# Design review: a nanobody against a Sphingobium CBM-cenC protein

The nanobody covered a surface made largely of β-strands and their neighbouring loops on the CBM-cenC domain-containing protein of *Sphingobium fuliginis*. All structures and binding changes described here were computed, not measured.

Target sequence: MISLPLVQKGEAQSTESYGYDGHGRLISKTVDGPQNSSTSYIFDKADNRTQVSVTTGQSIILNRSFEFPQVSDFQYQPDASSAQGISFVSGSGVARNGGAWGFPTPWQGSQVAFLQATSSGAGYFDVPITGLTVGATYRVAFATAQRPNYAANAVTVSVAGQVLWNGIPASATQFTPYATNSFVANAATMTLRFSASPSSVDSASAIDAVSVQKL

Starting nanobody: QVQLVESGGGSVQAGGSLRLSCAASGQTSLIFAVGWFRQAPGKEREGVAALYIVFGKTYYADSVKGRFTVSLDNAKNTVYLQMNSLKPEDTALYYCAAILSGAQNPLRPEEYDYWGQGTQVTVSA

Predicted starting complex, target first:
């Protein structure tokens, strides 16, 4: 009798994000995928790496910089399968840097999520958070920007219906980073929602670089 | 509650280097960003360098860009400021500071909630 080996499923792809100092040296690397990691580097005057620090953990959020699906300009409501589990509803989707939406340079990568409200309704998107420890405390971090030359739209960030952050992004010329109020996990998987506020005026905000931080 | 302690200050001749350390203790997992600030006698406190810890992104004042580097050692809960090519104009009391929430401008002292007591840097001609 021949035992077939277990075939590891084709899991969601990993994305890598890179941080650089003012000299162009790589000081951080973040891997967003089934196994999240964050690597930090310290340099001496001769550009030698004198220290490397690595933090690893289970993936909590996939596609946190919205690089999937890769779009030629923008796409409303990409399918959750193409967005690695992120569910976009109504006036929400993904937009690339330099496209028709005109958002500032992304915090990470080449694409952002957008939230739009019009008289037809307000968009939202749901991000699965997995690998949570029940009873542990977490916090969400993200970056956000206004759409230039349009009305600003207030963003609400919630987990399982609990509002953790609400505000208008501070700038239309750059992404501004925020941390939310904390939440206590009541399940190993929970839903993180980003919502536009209702508005009859065409208004939009962008989201990038979502992460969940265990406290 | 977050506590910050600076060290590494001292005297150096122009052109020299110093590395400042900011050791964090307490609820350090809540730190969102760390900033380095300085205040010379008779001047307002000004932002020098900052690091959004969650994102690994750094910012520098124009006056120090290319000379100063901020970095993080997660294992030691310590943020460093490497100061190279020091000038007499860099003479000041240097502070590290932390915020637990977002900041619109990480080089603005008004954004920061927690402060160390400062370490003196003196650069002689």
């Amino acid at each position: 009798m021949i035992s077939l080996p277990l075939v590891q499923k084709g899991e969601a792809q990993s994305t890598e994000s890179y941080g650089y100092d003012g000299h162009g040296r790589l000081i951080s690397k973040t891997v967003d995928g089934p196994q999240n990691s964050s690597t930090s580097y310290i340099f001496d005057k001769a550009d030698n790496r004198t220290q490397v620090s690595v933090t690893t953990g289970q993936s909590i959020i996939l596609n946190r910089s919205f690089e999937f699906p890769q779009v030629s300009d923008f796409q409303y409501q990409p399918d959750a399968s193409s967005a690695q589990g992120i569910s976009f509803v109504s006036g929400s989707g993904v937009a690339r840097n330099g496209g028709a939406w005109g958002f500032p340079t992304p915090w990470q990568g080449s694409q952002v999520a957008f939230l739009q409200a019009t008289s037809s309704g307000a968009g939202y998107f749901d991000v699965p958070i997995t690998g949570l420890t029940v009873g542990a405390t977490y916090r969400v971090a993200f970056a956000t920007a206004q759409r230039p030359n349009y009305a600003a739209n207030a963003v609400t960030v919630s987990v399982a219906g609990q509002v953790l952050w609400n505000g208008i992004p501070a700038s239309a010329t750059q992404f501004t980073p925020y941390a939310t109020n904390s939440f206590v996990a009541n399940a190993a998987t929970m839903t993180l929602r980003f919502s536009a506020s209702p508005s009859s005026v065409d208004s939009a905000s962008a989201i990038d670089a979502v992460s969940v931080q265990k406290l | 509650q977050v506590q910050l302690v600076e060290s590494g200050g001292g005297s150096v001749q122009a052109g020299g280097s110093l590395r400042l350390s900011c050791a964090a203790s307490g609820q350090t997992s809540l730190i969102f960003a760390v900033g380095w600030f300085r205040q010379a006698p008779g001047k307002e406190r000004e932002g020098v360098a900052a690091l959004y810890i969650v994102f690994g992104k750094t910012y520098y004042a124009d006056s120090v860009k290319g000379r100063f580097t901020v970095s993080l050692d997660n294992a030691k809960n310590t943020v460093y400021l490497q100061m190279n090519s020091l000038k007499p104009e860099d003479t000041a009391l240097y502070y590290c500071a932390a915020i637990l929430s977002g900041a619109q401008n990480p080089l603005r002292p008004e954004e920061y909630d927690y402060w160390g007591q400062g370490t003196q840097v003196t650069v002689s001609a």

Numbering runs sequentially along each chain, with no antibody scheme. Target residues are labelled as such, and all others belong to the nanobody.

At the start, Tyr52, Phe55 and Lys57 in the CDR2 binding loop gathered around target Trp107, while Phe32 in CDR1 lay across target Pro177, Tyr178 and Ala179. Leu30 in CDR1 and Leu100 in CDR3 hydrogen-bonded through their backbones to target Arg139. Each step mutated the template, meaning the best design so far, and was compared with it.

## Step 1

I31W + G56I + L100D + A103K scored far below the template and was dropped. Ile31, Gly56 and Ala103 had only grazed the target, while Leu100 had made its backbone bond to target Arg139. The variant could not be placed reliably, so the effects of added bulk and charge could not be separated.

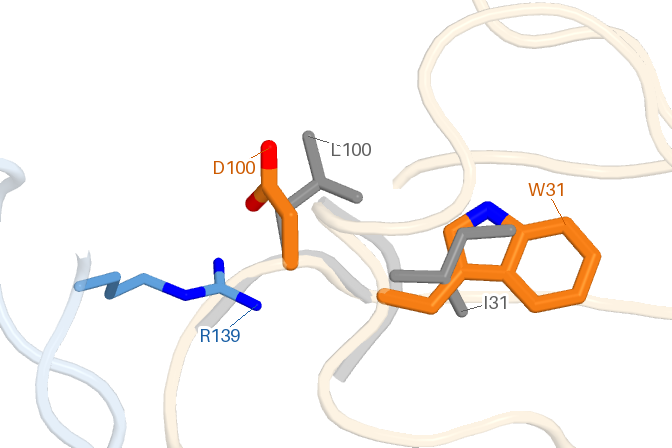
L100D and I31W near target Arg139, with the variant laid onto the template's pose (old side chains gray, new ones orange, target residues blue). Each close-up shows one of several predicted models, with close polar atoms joined by dashes; only those that persist from model to model count as bonds in the text.

## Step 2

F55Y + G56L was predicted to bind better and became the template. Tyr55 kept the ring packing on target Trp107, Pro177 and Ala209 and added hydrogen bonds to the backbone of target Phe142 and Ala209, suggesting that this pocket suited a ring bearing a polar group. The pose shifted, and Val54 took over the packing on target Ala141. Leu56 found no lasting contact.

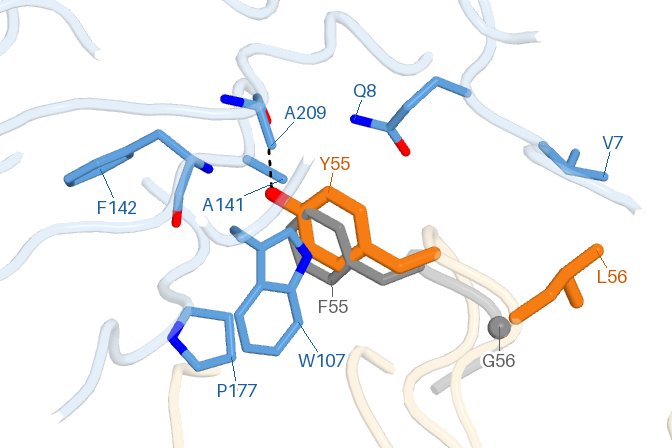
F55Y and G56L, with target Trp107, Ala141, Phe142, Pro177 and Ala209.

## Step 3

With V54A + Y55W + L100I + S101Y the modelled interface improved, and all four mutations were carried forward. The larger Trp55 ring added packing on target Ala141 and Phe142 while still hydrogen-bonding to the backbone of target Ala209. Tyr101 formed a backbone-to-backbone bond with target Ala179, which serine had only brushed. Ile100 kept its backbone bond, and Ala54 made only light contact.

The pose shifted again, bringing Thr58, Tyr60 and Gly66 against target Tyr20, Asp21 and His23, respectively. No single mutation could be credited.

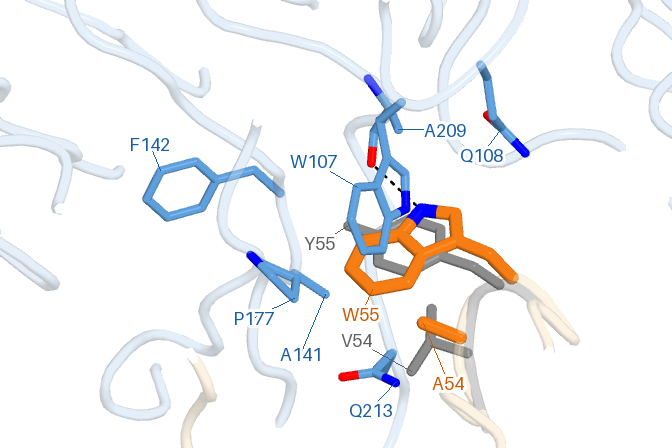
Y55W and V54A near target Trp107, Ala141, Phe142 and Ala209, with the old binder laid onto the new pose.

## Step 4

The predicted effect of L30R + A54F was strongly negative, so the template stood. Arg30 preserved the backbone bond to target Arg139. Phe54 packed on target Arg139, Ala141 and Gln213, but Thr58 and Tyr60 lost their contacts with target Tyr20 and Asp21. The ring may have gained local packing at the cost of unseating the rest of CDR2.

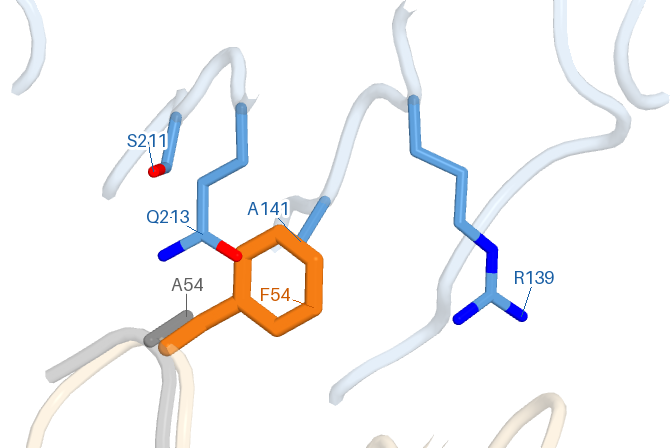
A54F beside target Arg139, Ala141, Ser211 and Gln213.

## Step 5

A54V + T58V scored above the template and replaced it. The restored Val54 packed on target Ala141 and Gln213, plausibly filling space that alanine had left open. Val58 exchanged threonine's hydrogen bond to the backbone of target Tyr20 for nonpolar contact with target Ile27. Either mutation, or both, could have supplied the gain.

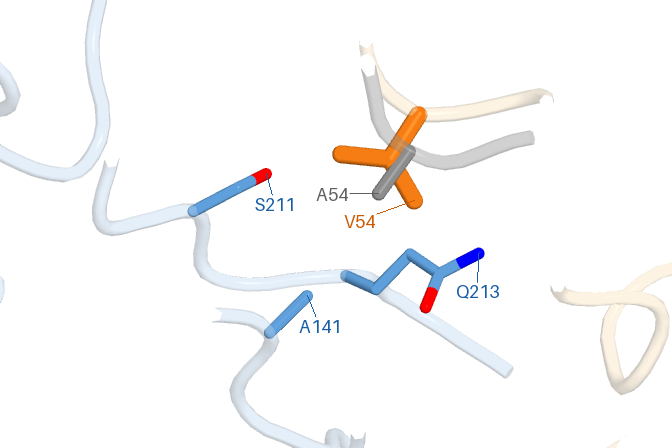
A54V beside target Ala141, Ser211 and Gln213.

## Step 6

Y101S + A103L was predicted to bind more weakly and was not kept. In CDR3, Ser101 lost the backbone pairing with target Ala179, while Leu103 gained one with target Pro177. The aromatic side chain at 101 may have helped position the main chain, a role the new bond apparently did not replace.

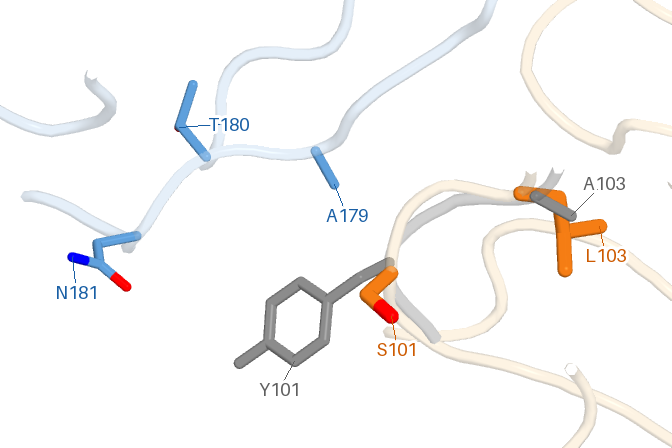
Y101S and A103L, with target Ala179, Thr180 and Asn181.

## Step 7

W55L + L56N + K57L + A103L was predicted to bind far worse and was discarded. In the template, Trp55 filled its pocket, Leu56 now rested on target Ser28, and Lys57 packed on target Met1 and Trp107 while bonding to the latter's backbone. No dependable pose emerged, probably because so much of CDR2 changed at once.

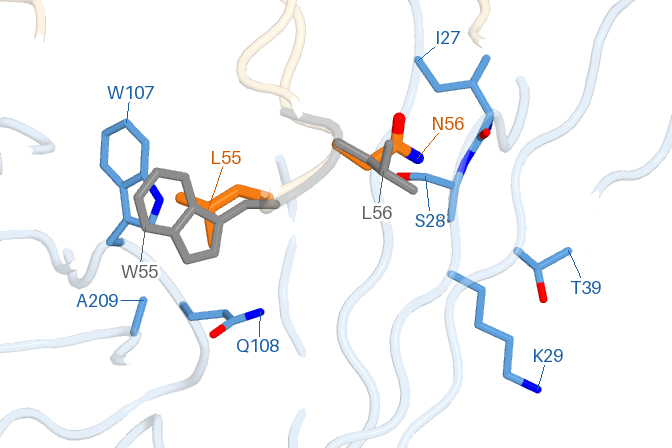
W55L and L56N near target Ser28, Trp107 and Ala209, with the variant laid onto the template's pose.

## Step 8

S29N + F32T + L56E + A103I scored far below the template, which was retained. The model could not settle on a binding position. Removing the Phe32 ring from target Pro177 to Ala179 and putting a charge where Leu56 met target Ser28 were plausible costs, as was disturbing Ser29 against target Leu215.

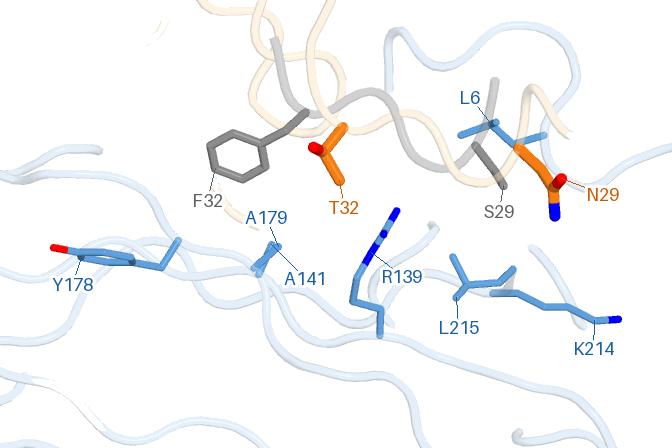
F32T and S29N, with target Arg139, Tyr178, Ala179 and Leu215.

## Step 9

Under Y52L + V58M the modelled interface deteriorated, and the pair was dropped. Leu52 still packed on target Trp107 and Pro177, and Met58 on target Ile27. Ala103 gained a backbone bond to target Pro177, but Lys57 lost its bond to target Trp107. Changing its CDR2 neighbours may have displaced the lysine.

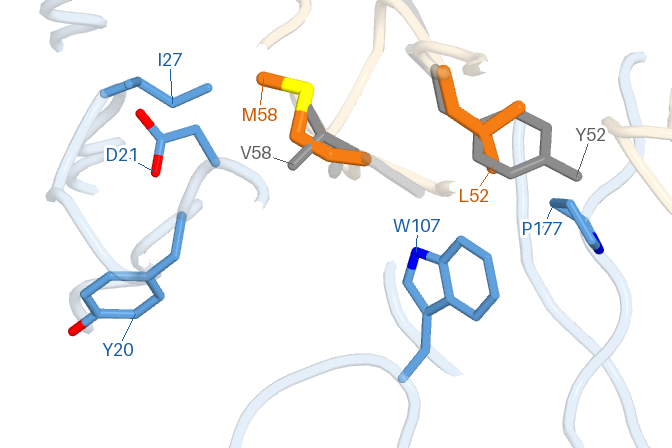
Y52L and V58M, with target Ile27, Trp107 and Pro177.

## Step 10

L30Y + F32L scored about level with the template and was not adopted. Tyr30 reproduced leucine's contacts with target Arg139 and Leu215, whereas Leu32 gave up the packing along target Pro177 to Ala179. New contacts from Tyr60 to target Gly22 and from Ala103 to target Pro177 may have offset that loss.

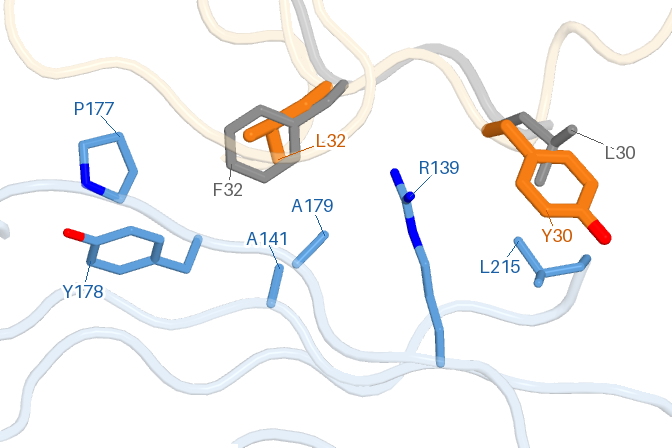
F32L and L30Y, with target Arg139, Pro177, Tyr178, Ala179 and Leu215.

## Step 11

L56I + Y101F left predicted binding essentially unchanged, and the template stayed. Ile56 lay on target Ser28 as leucine had, and Phe101 kept the backbone pairing with target Ala179. The tyrosine hydroxyl therefore seemed dispensable here.

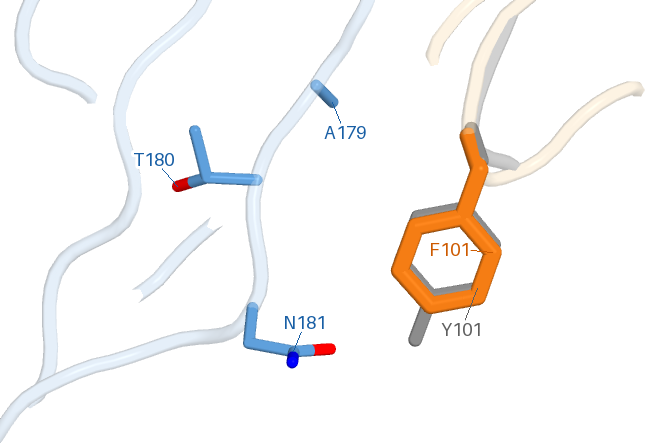
Y101F beside target Ala179, Thr180 and Asn181.

## Step 12

S29T + L30D + V58I + Y101F had a negative predicted effect and was set aside. Thr29 and Ile58 kept their predecessors' packing. Asp30 retained the backbone bond to target Arg139 but lost contact with target Leu215, a poor partner for a short, charged side chain. Phe101 lost the pairing it had held in step 11, so a ring alone did not guarantee that bond.

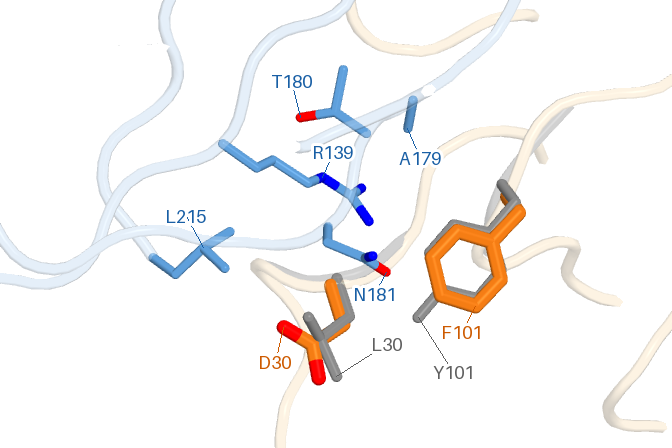
Y101F and L30D, with target Arg139, Ala179 and Leu215.

## Step 13

W55M + K57E was predicted to bind much more weakly and was rejected. Both original residues had packed on target Trp107 and bonded to the target backbone. Methionine lacks tryptophan's ring and hydrogen-bond donor, and glutamate reverses lysine's charge. With no trustworthy pose, the loss of that anchor remained an inference.

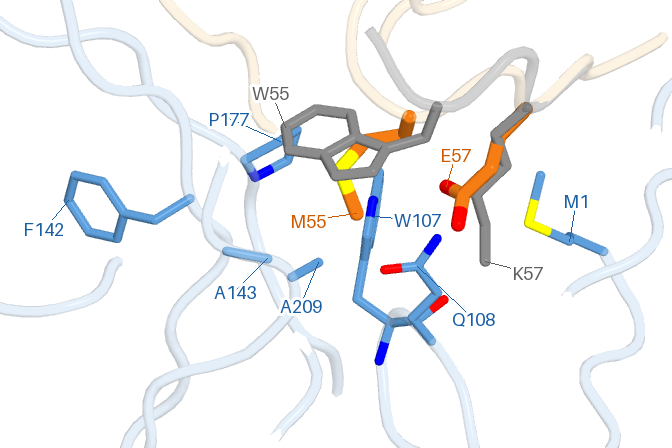
W55M and K57E near target Met1, Trp107, Phe142 and Ala209, with the variant laid onto the template's pose.

## Step 14

L30Y + F32W + L56I + Y101K scored below the template and was not kept. Tyr30 and Ile56 preserved the existing contacts, and Trp32 extended its packing to target Ala141. Lys101, however, lost steady contact with the target, and Gln104 lost its backbone bond to target Gln174. A loosened CDR3 was the likeliest explanation.

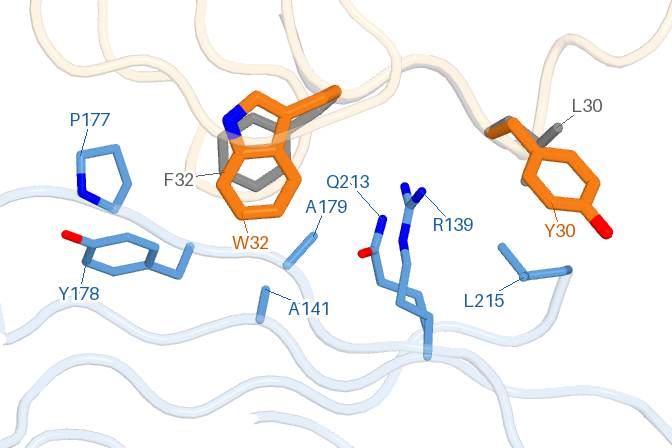
F32W and L30Y, with target Arg139, Ala141, Tyr178 and Leu215.

## Step 15

Y52F + A103M was predicted to bind worse, leaving the template in place. Phe52 packed on target Trp107 and Pro177 as tyrosine had. Met103 gained a backbone bond to target Pro177, while the unchanged Tyr101 lost its bond to target Ala179. This echoed step 6 and suggested that bulk at 103 could shift CDR3, although the missing hydroxyl at 52 may also have mattered.

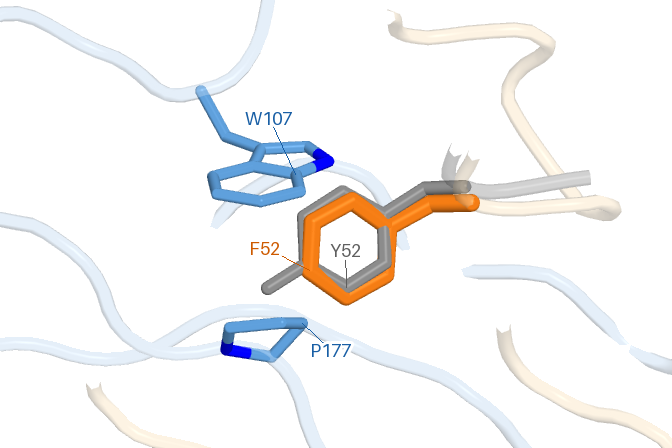
Y52F beside target Trp107 and Pro177.

## Step 16

With W55F + L56G + I100L + Y101S the modelled interface deteriorated sharply, and these reversions to the starting residues were discarded. Phe55 touched the same pocket residues as tryptophan but could not donate the hydrogen bond to target Ala209. Gly56 lost contact with target Ser28 and Ser101 lost its bond to target Ala179, while Leu100 kept its backbone bond. The losses probably added up.

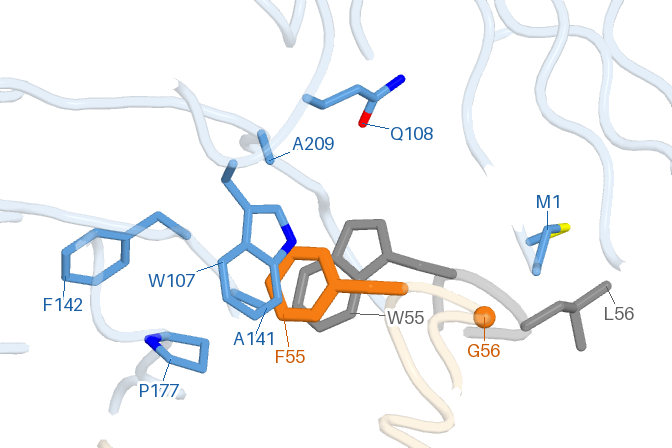
W55F and L56G, with target Trp107, Ala141, Phe142, Pro177 and Ala209.

## The resulting design

The best design came from step 5 and scored far above the start, carrying F55W + G56L + T58V + L100I + S101Y. Its confidently predicted interface also involved the framework, including Thr69 against target Asp21 and Arg25, and Ser71 and Tyr80 against target Ile42.

Final nanobody: QVQLVESGGGSVQAGGSLRLSCAASGQTSLIFAVGWFRQAPGKEREGVAALYIVWLKVYYADSVKGRFTVSLDNAKNTVYLQMNSLKPEDTALYYCAAIIYGAQNPLRPEEYDYWGQGTQVTVSA

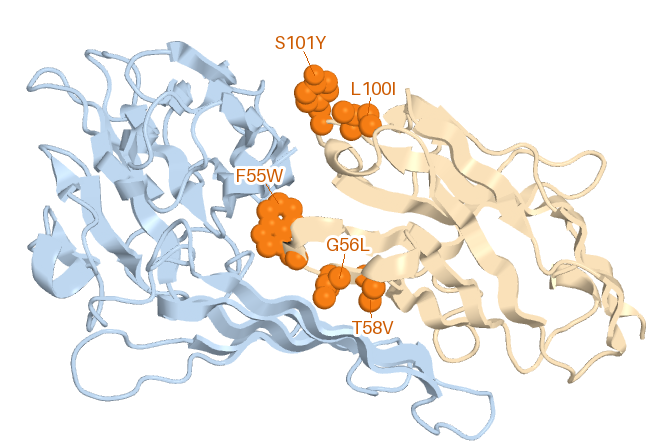
The final complex, with the target pale blue, the binder pale orange and side chains that differ from the start as orange spheres.

## What this target wants

The predictions favored a CDR2 anchor around target Trp107. Position 55 suited an aromatic ring able to donate a hydrogen bond, tryptophan in the best design, flanked by Tyr52 and Lys57. Modest nonpolar side chains completed the loop: valine at 54 and 58, and leucine or isoleucine at 56.

Elsewhere they favored backbone bonds from positions 30 and 100 to target Arg139 and from 101 to target Ala179. These went with leucine or tyrosine at 30, isoleucine at 100, an aromatic ring at 101 and alanine at 103. Phe32 supplied packing, though leucine was tolerated in one pairing.

The predictions disfavored stripping the ring from 55 while replacing Lys57, phenylalanine at 54, charge at 30, serine or lysine at 101, and larger residues at 103. Every step combined mutations, so each of these preferences remains an inference.